A protein surface that mixes acidic, basic and greasy side chains poses an awkward chemical problem. A binder gains by covering the greasy ones, but in doing so it strips water from the charges next door, and it has to repay them with hydrogen bonds or opposite charges. Our surface belongs to a response regulator from Burkholderiaceae, possibly just one domain of it, and our binder is an antibody Fv.

Here is the target: MKVLFVDDQRDLADMMADLASGLGHETHCAYDGATALECTSREAFDIVIVDISLPDFNGEELCRLIRKGRSKKAQLIALTGHRDLSKQADLSVFDSRFLKPITVRQLRGILDRS

And here is the starting antibody: VH: EVQLQQSGAELVRPGALVKLSCKASGFSIKPFRMHWVKQRPEQGLELIGWINLNKDKIIYDPKFQDKASITADTSSNTAYLQLSSLTSEDTAVYYCAREVLPQFDYWGQGTTLTVSS VL: DIKMTQSPSSMSASLGESVTITCKASRDISDDLSWYQQKPWKSPKTLIYYAEDLADGVPSRFSGSGSGQDYSLTISSLESDDTATYYCLQSYSELFTFGSGTKLELK

Backbone model:
């Protein structure tokens, strides 16, 4: 599987990528939305795992733009730091979502379901 | 609603300098490559170059390297094209456009520049 | 850098006909090619991206094909509204390049 991890916290993106690489996947990191959009436009990724709280993009907007690119058929996974019933986040554009921190079991489950 | 609003038509003399503007609404220009495109009367589209504020990067087509200066301002959400040492060859419509690879998904309405003695 | 050779430079066709416009890149551009329609006094509008994918709201009578260096735009069942100039664009390199354009007129 070709997997992109998108998180502005470099250590977290790198750690998730290292775990997925150890499971036999081809992994890439992007540390902002602009880089993620360029990567997903240049290459077709199988899975893109996106921290919804990026410094330069709303994660929902990024997801909609990815759906217009070369990675339009990728499984798009949202990572969120909070569940907040009072907040209105339109996460329907993502295929699924998980609370941070994501566990190794959860990550393996995402990668095996493709 | 995403819009790119360009400044009005300019009539200038040869040798002058002009600065064209492209104000964005409905999105922040900072993460996007913002392009400038030239179209001479009855001729095709030519890329001038682009700016990306997130990357602090500006790229010019070599034939515009000494003609054009591209800047942008996040606080006003506006991209600029400055053209120097104007000649009749610079008479054209100038467009700004937002890049979302592999395409330009939004265009400004164009600014007509006329260089006349 | 990357040269785009577009042909023909102009053409005339009748309502209901099909026409094909071609672009040849000076190197393999890996389907990083888009097609634009420009009507007089208007900004260009995306028709096709990634060589064959229709942009939102574009009629299916527009179709793109090709790979590598050779690409084409086909407009079937021509309508009067299709009178315009058409451009290809490569977005493979850091600096994009337009084709020279094809002016389409309806008889």

Residues are numbered sequentially along each chain. Every structure here is computed, as is every verdict on whether binding rises, falls or holds; nothing is measured. We compare each design with the best so far, which we call the parent. The first parent is the starting antibody, for which no binding orientation can be assigned with confidence.

We begin in CDR-H3, with glutamate in place of heavy-chain Leu101. What this produces is weaker predicted binding. A greasy side chain becomes a charged one that is costly to bury, but neither antibody has a reliable pose, so we cannot point to a contact. Leucine stays.

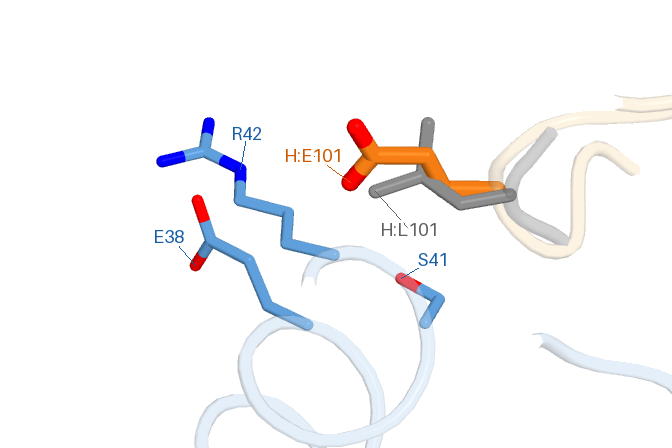
Glutamate in place of heavy-chain Leu101, with the old side chain gray, the new one orange, and the target's Glu38, Ser41 and Arg42 blue. In every panel, a dashed line is a polar contact in that particular model; a bond that most other predictions lack is treated as absent in the text.

Following the introduction of tyrosine in place of light-chain Ser30, in CDR-L1, the complex shows impaired binding in the prediction. An aromatic ring offers more surface than serine, but it needs somewhere to rest. The docking is uncertain before and after, leaving the loss unexplained, and we keep serine.

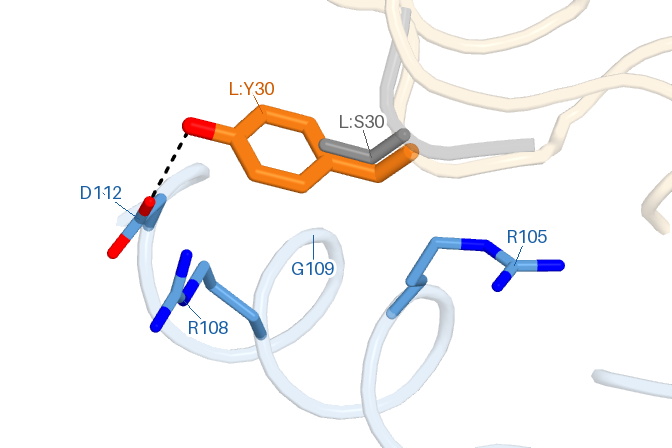
Tyrosine in place of light-chain Ser30, with the old binder laid onto the new pose and the target's Arg105, Arg108, Gly109 and Asp112 drawn.

The design with isoleucine in place of heavy-chain Leu101 is predicted to bind less strongly. Again there is no trustworthy pose. Isoleucine is about as greasy as leucine but branches closer to the backbone. Since it and glutamate both fall short, this position may care about leucine's particular shape.

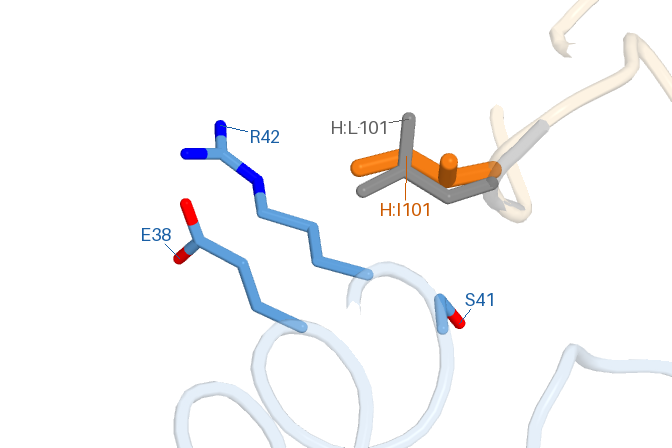
Isoleucine in place of heavy-chain Leu101, shown with the target's Glu38, Ser41 and Arg42.

With isoleucine in place of heavy-chain Pro31, in CDR-H1, we expect weaker binding than the parent's. Proline restrains the backbone, and replacing it may loosen the loop. That is only an inference, because neither version settles on the target. Proline remains.

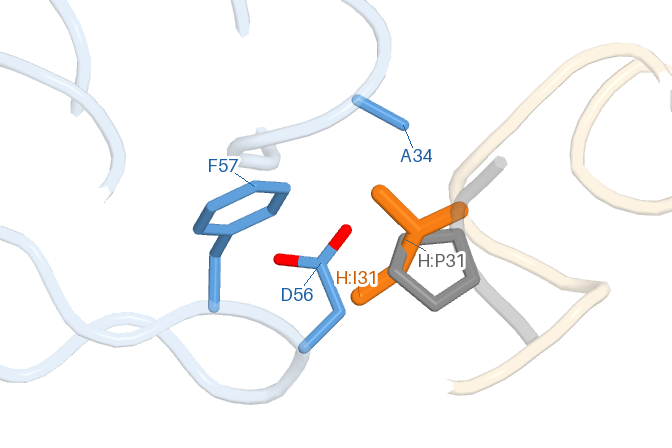
Isoleucine in place of heavy-chain Pro31, shown with the target's Ala34, Asp56 and Phe57.

As far as predicted binding goes, alanine in place of heavy-chain Val100, in CDR-H3, is highly beneficial. We now have a credible pose, yet the alanine has no lasting contact with the target, so contacts at this position don't explain the gain. Perhaps shedding valine's branches relieves crowding, or lets the loop adopt a shape that suits its neighbours. This design becomes the parent.

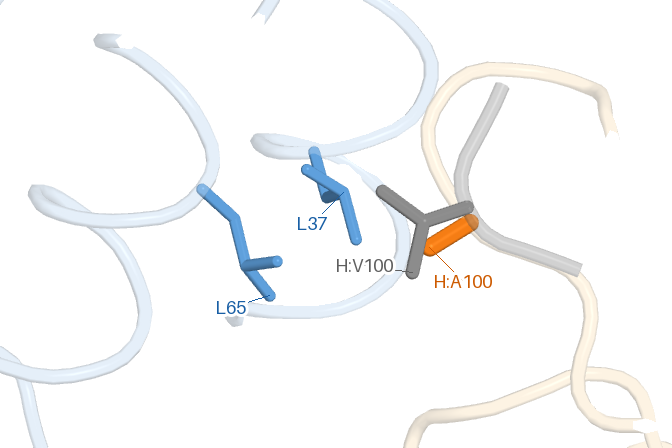
Alanine in place of heavy-chain Val100, shown with the target's Leu37 and Leu65.

The design with methionine in place of heavy-chain Phe32, in CDR-H1, shows greatly reduced binding in the calculation. In the parent, the phenylalanine lies against the target's Phe57 and Leu65; with methionine, the pose becomes uncertain. Both side chains are nonpolar, which suggests that this patch favors a flat, rigid ring over a flexible chain. We keep the ring.

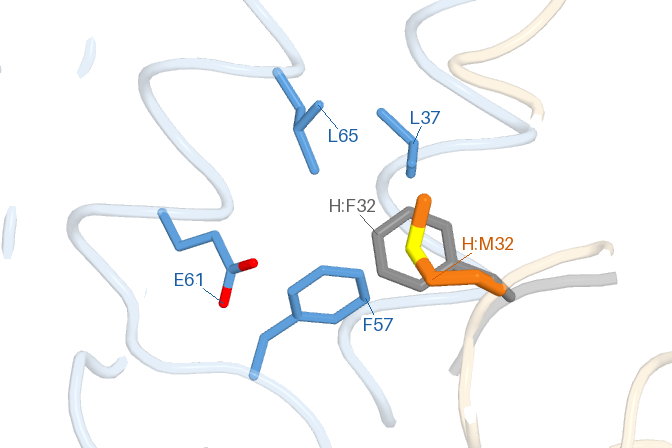
Methionine in place of heavy-chain Phe32, shown with the target's Leu37, Phe57, Glu61 and Leu65.

What arginine in place of light-chain Asp31 produces is much weaker predicted binding. This CDR-L1 aspartate only grazes the target's Arg70, yet reversing its charge leaves no dependable pose. Charges act at a distance, so the likely trouble is a positive group brought near a positive part of the target. Aspartate stays.

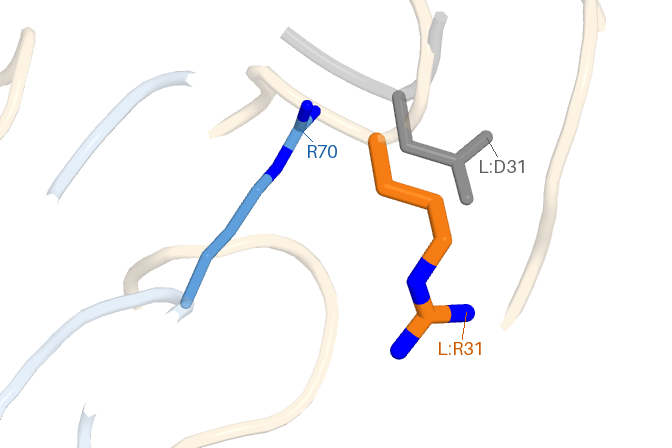
Arginine in place of light-chain Asp31, shown with the target's Arg70.

Following the substitution of phenylalanine in place of heavy-chain Arg98, in CDR-H3, the modelled complex shows severely impaired binding. The arginine lightly touches the target's Glu61 and Leu65, whereas the mutant cannot be placed with confidence. A ring might suit the leucine, but it offers the glutamate no countercharge. Arginine at the base of this loop may also support its shape, and we retain it.

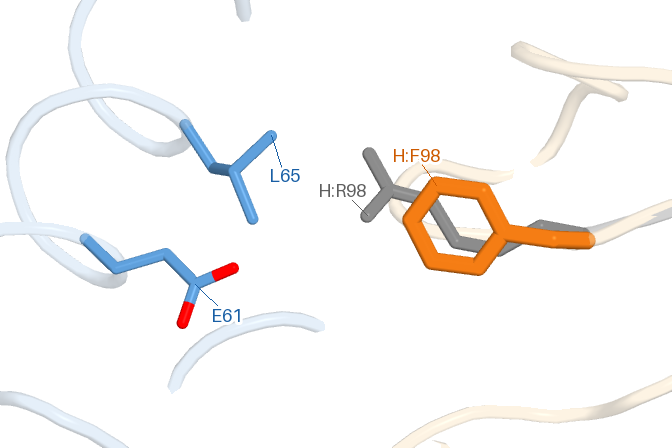
Phenylalanine in place of heavy-chain Arg98, with the variant laid onto the earlier design's pose and the target's Glu61 and Leu65 drawn.

The design with proline in place of light-chain Asp53, in CDR-L2, is predicted to bind far less strongly. The aspartate forms a salt bridge with the target's Lys72, and without it the docking is no longer clear. Proline both removes the charge and constrains the backbone, and we cannot separate those effects. The parent stands.

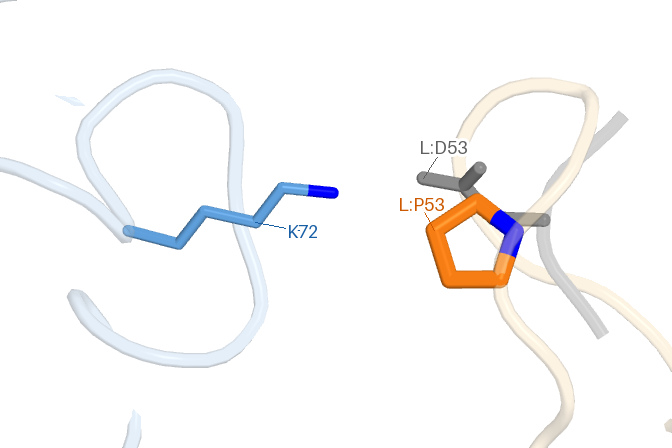
Proline in place of light-chain Asp53, shown with the target's Lys72.

With histidine in place of light-chain Tyr50, also in CDR-L2, we expect much weaker binding than the parent's. The tyrosine hydrogen-bonds to the backbone of the target's Ser41 and rests on its Gly69 and Arg70. The histidine design has no convincing pose, perhaps because the shorter ring cannot reach that backbone while covering the loop. Tyrosine is kept.

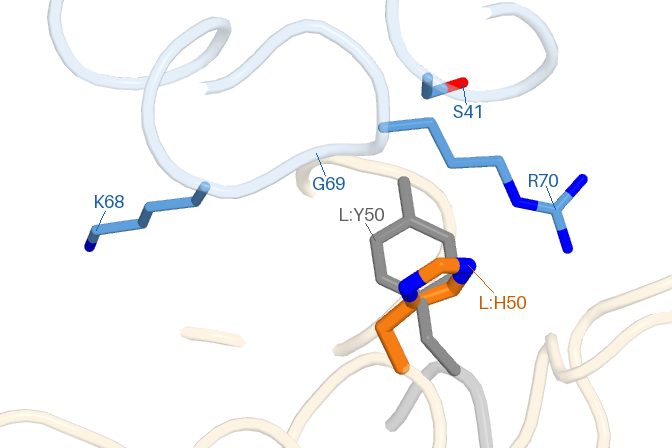
Histidine in place of light-chain Tyr50, shown with the target's Ser41, Lys68, Gly69 and Arg70.

For predicted binding, tryptophan in place of heavy-chain Phe27, in CDR-H1, is about neutral. Either ring just brushes the target's Glu61. Nearby, heavy-chain Phe32 picks up contact with the target's Leu37, but that brings no clear overall gain. The position seems to have room for a larger aromatic, though we continue with phenylalanine.

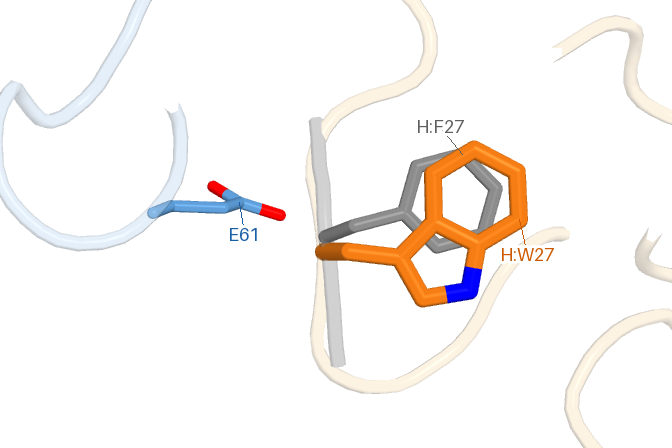
Tryptophan in place of heavy-chain Phe27, shown with the target's Glu61.

The design with leucine in place of heavy-chain Phe27 shows sharply reduced computed binding. Its pose is unreliable, and the parent's faint contact with the target's Glu61 hardly accounts for that. With tryptophan tolerated and leucine not, we might infer that a large aromatic supports CDR-H1 from within. Phenylalanine stays.

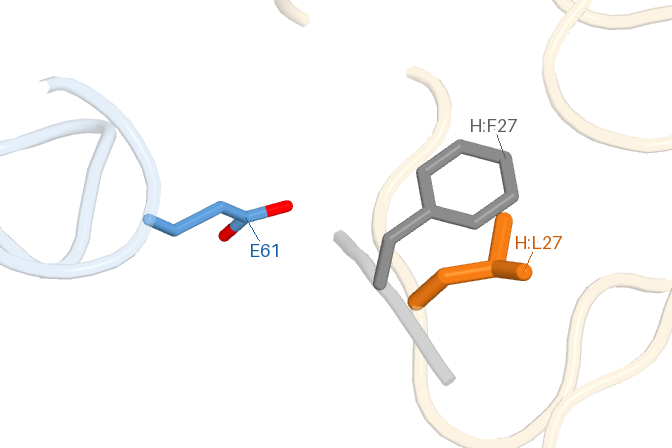
Leucine in place of heavy-chain Phe27, shown with the target's Glu61.

What asparagine in place of light-chain Tyr49 produces is far weaker predicted binding. This is a framework residue, yet it hydrogen-bonds to the backbone of the target's Lys68. Asparagine can make hydrogen bonds too, but it is probably too short to make this one, and the mutant finds no well-defined orientation. We keep tyrosine.

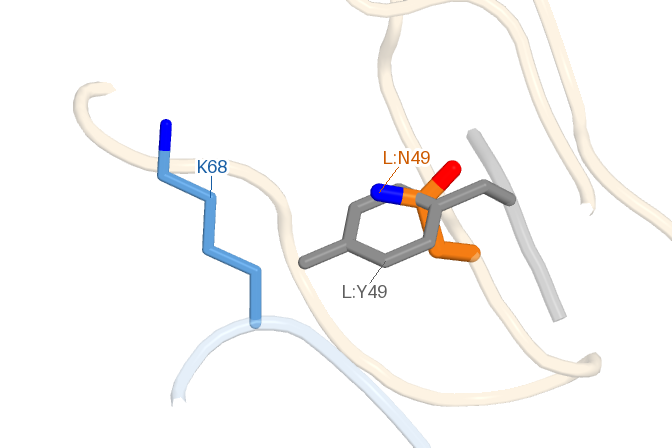
Asparagine in place of light-chain Tyr49, shown with the target's Lys68.

Following the introduction of serine in place of light-chain Tyr50, the modelled complex shows badly impaired binding, and its pose is in doubt. Serine retains a hydroxyl, but lacks the ring that carries it toward the target's Ser41 and covers Gly69 and Arg70. A hydroxyl alone seems insufficient, and the parent is unchanged.

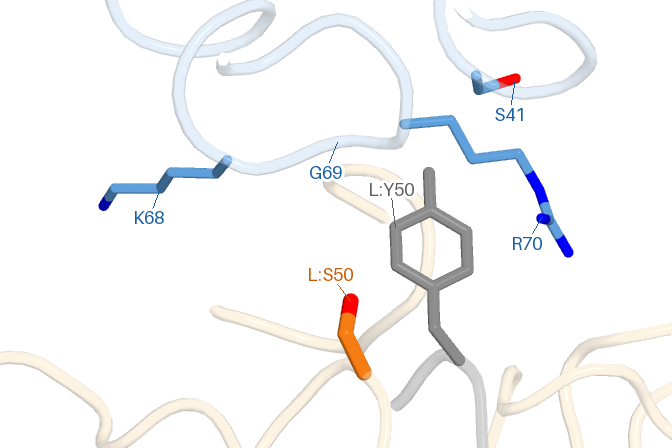
Serine in place of light-chain Tyr50, shown with the target's Ser41, Lys68, Gly69 and Arg70.

The design with tryptophan in place of light-chain Tyr50 is predicted to bind much less strongly. Here we have plenty of aromatic surface, but a wider ring with its hydrogen-bond donor in a different place, and no secure pose results. Taken with histidine and serine, this suggests that the target's Ser41 backbone and neighbouring loop call for tyrosine's specific geometry. Tyrosine remains.

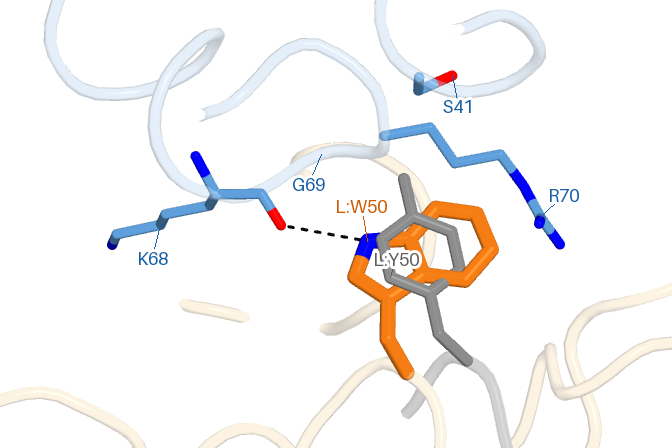
Tryptophan in place of light-chain Tyr50, shown with the target's Ser41, Lys68, Gly69 and Arg70.

With leucine in place of heavy-chain Pro102, in CDR-H3, we expect stronger binding than the parent's. Both residues sit against the target's Ser41 and Arg42, while heavy-chain Phe32 gains contact with the target's Leu37. That same contact appeared with tryptophan at heavy-chain position 27 without clear benefit, so it is unlikely to be the whole explanation. Leucine may fit the helix more snugly, or free the loop's backbone. This is our new parent.

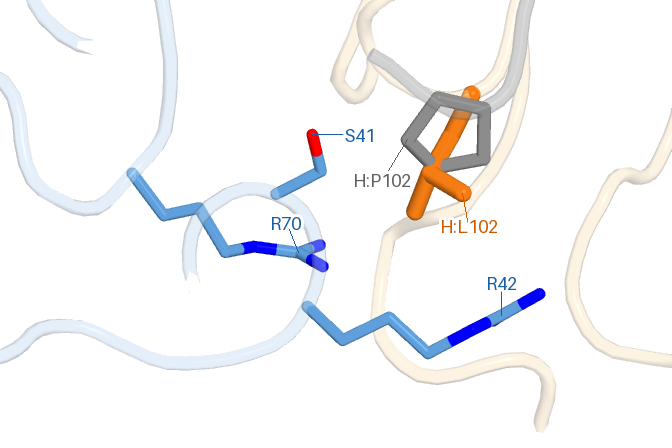
Leucine in place of heavy-chain Pro102, shown with the target's Ser41, Arg42 and Arg70.

As far as predicted binding goes, histidine in place of heavy-chain Asn54, in CDR-H2, is beneficial. The asparagine hydrogen-bonds to the target's Asp32 and Asp56, and lies against its Ala34 and Asp56. Histidine keeps the bond to Asp32, gives up the bond to Asp56 and the contact with Ala34, and leans on both aspartates. A broad polar ring may suit this acidic spot better, even at the cost of a hydrogen bond. We carry histidine forward.

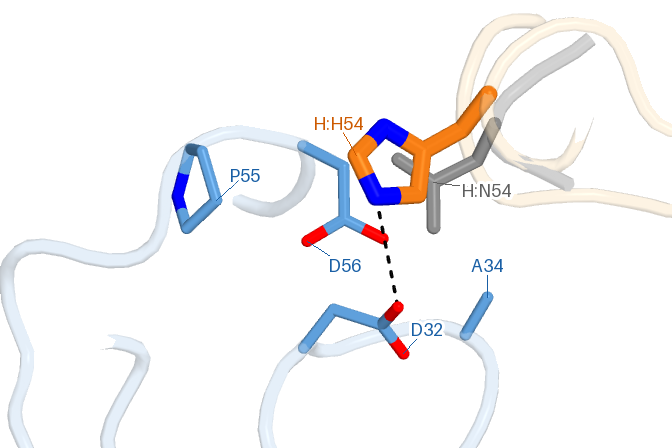
Histidine in place of heavy-chain Asn54, shown with the target's Asp32, Ala34, Pro55 and Asp56.

The design with glycine in place of light-chain Tyr50 shows greatly reduced binding in the prediction. Glycine holds no persistent contact, so the bond to the target's Ser41 and the packing on its Gly69 and Arg70 are gone. The loss spreads: heavy-chain Lys30, Pro31 and Phe32 part from the target's Asp56, Ala34 and Leu37, respectively. This tyrosine apparently helps seat the whole antibody, and we keep it.

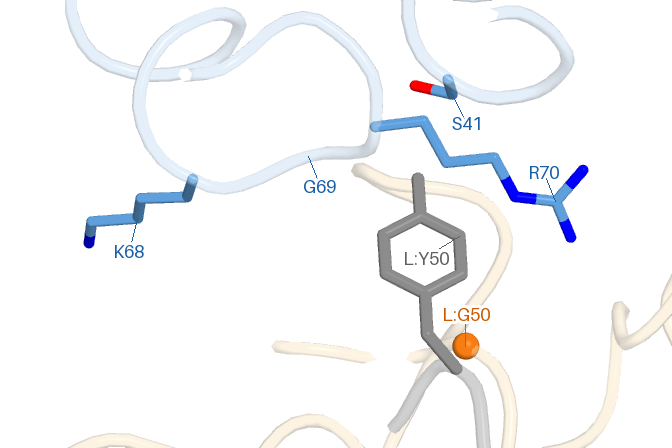
Glycine in place of light-chain Tyr50, shown with the target's Ser41, Lys68, Gly69 and Arg70.

Our best design, then, carries the heavy-chain mutations to Ala100, Leu102 and His54, with the light chain unchanged. It is predicted to bind far better than the starting antibody, with a confidently modelled interface.

Here is its sequence: VH: EVQLQQSGAELVRPGALVKLSCKASGFSIKPFRMHWVKQRPEQGLELIGWINLHKDKIIYDPKFQDKASITADTSSNTAYLQLSSLTSEDTAVYYCAREALLQFDYWGQGTTLTVSS VL: DIKMTQSPSSMSASLGESVTITCKASRDISDDLSWYQQKPWKSPKTLIYYAEDLADGVPSRFSGSGSGQDYSLTISSLESDDTATYYCLQSYSELFTFGSGTKLELK

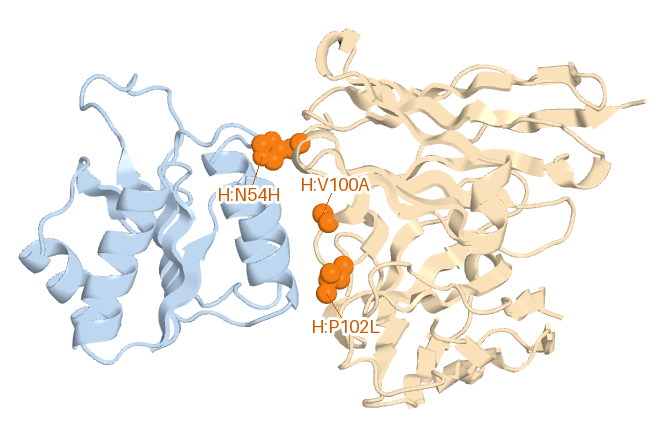
The whole final complex, with the target pale blue, the binder pale orange, and the side chains that differ from the start as orange spheres.

So what does this target want? The predictions favor nonpolar cover in the middle of the site: heavy-chain Phe32 on the target's Leu37, Phe57 and Leu65, and heavy-chain Pro31 on its Ala34, Asp56 and Phe57. In CDR-H3 they favor a small residue at position 100, followed by Leu101 against the target's Lys68 and Leu102 against its Ser41 and Arg42. They also favor light-chain Tyr49 and Tyr50, which reach the target's backbone at Lys68 and Ser41, and a large aromatic at heavy-chain position 27.

Around these, the model matches charges. On the acidic side, heavy-chain His54 and Lys55 meet the target's Asp32, while heavy-chain Arg33 and Arg98 pair with its Glu38 and Glu61. On the basic side, light-chain Asp32 bridges to the target's Arg42 and Arg70, light-chain Asp53 to its Lys72, and light-chain Asp56 to its Lys68. The backbone of light-chain Ser30, Ser91 and Tyr92 adds hydrogen bonds to those target arginines. Several of these pairings are never tested by mutation, and heavy-chain Arg33 still sits near the like charge of the target's Arg42.

The predictions argue against adding positive charge near the target's Arg70, removing the partners of its Glu61 or Lys72, and trading the binder's aromatic rings for smaller or more flexible side chains. At light-chain position 50, where even other rings fare much worse, they favor tyrosine itself.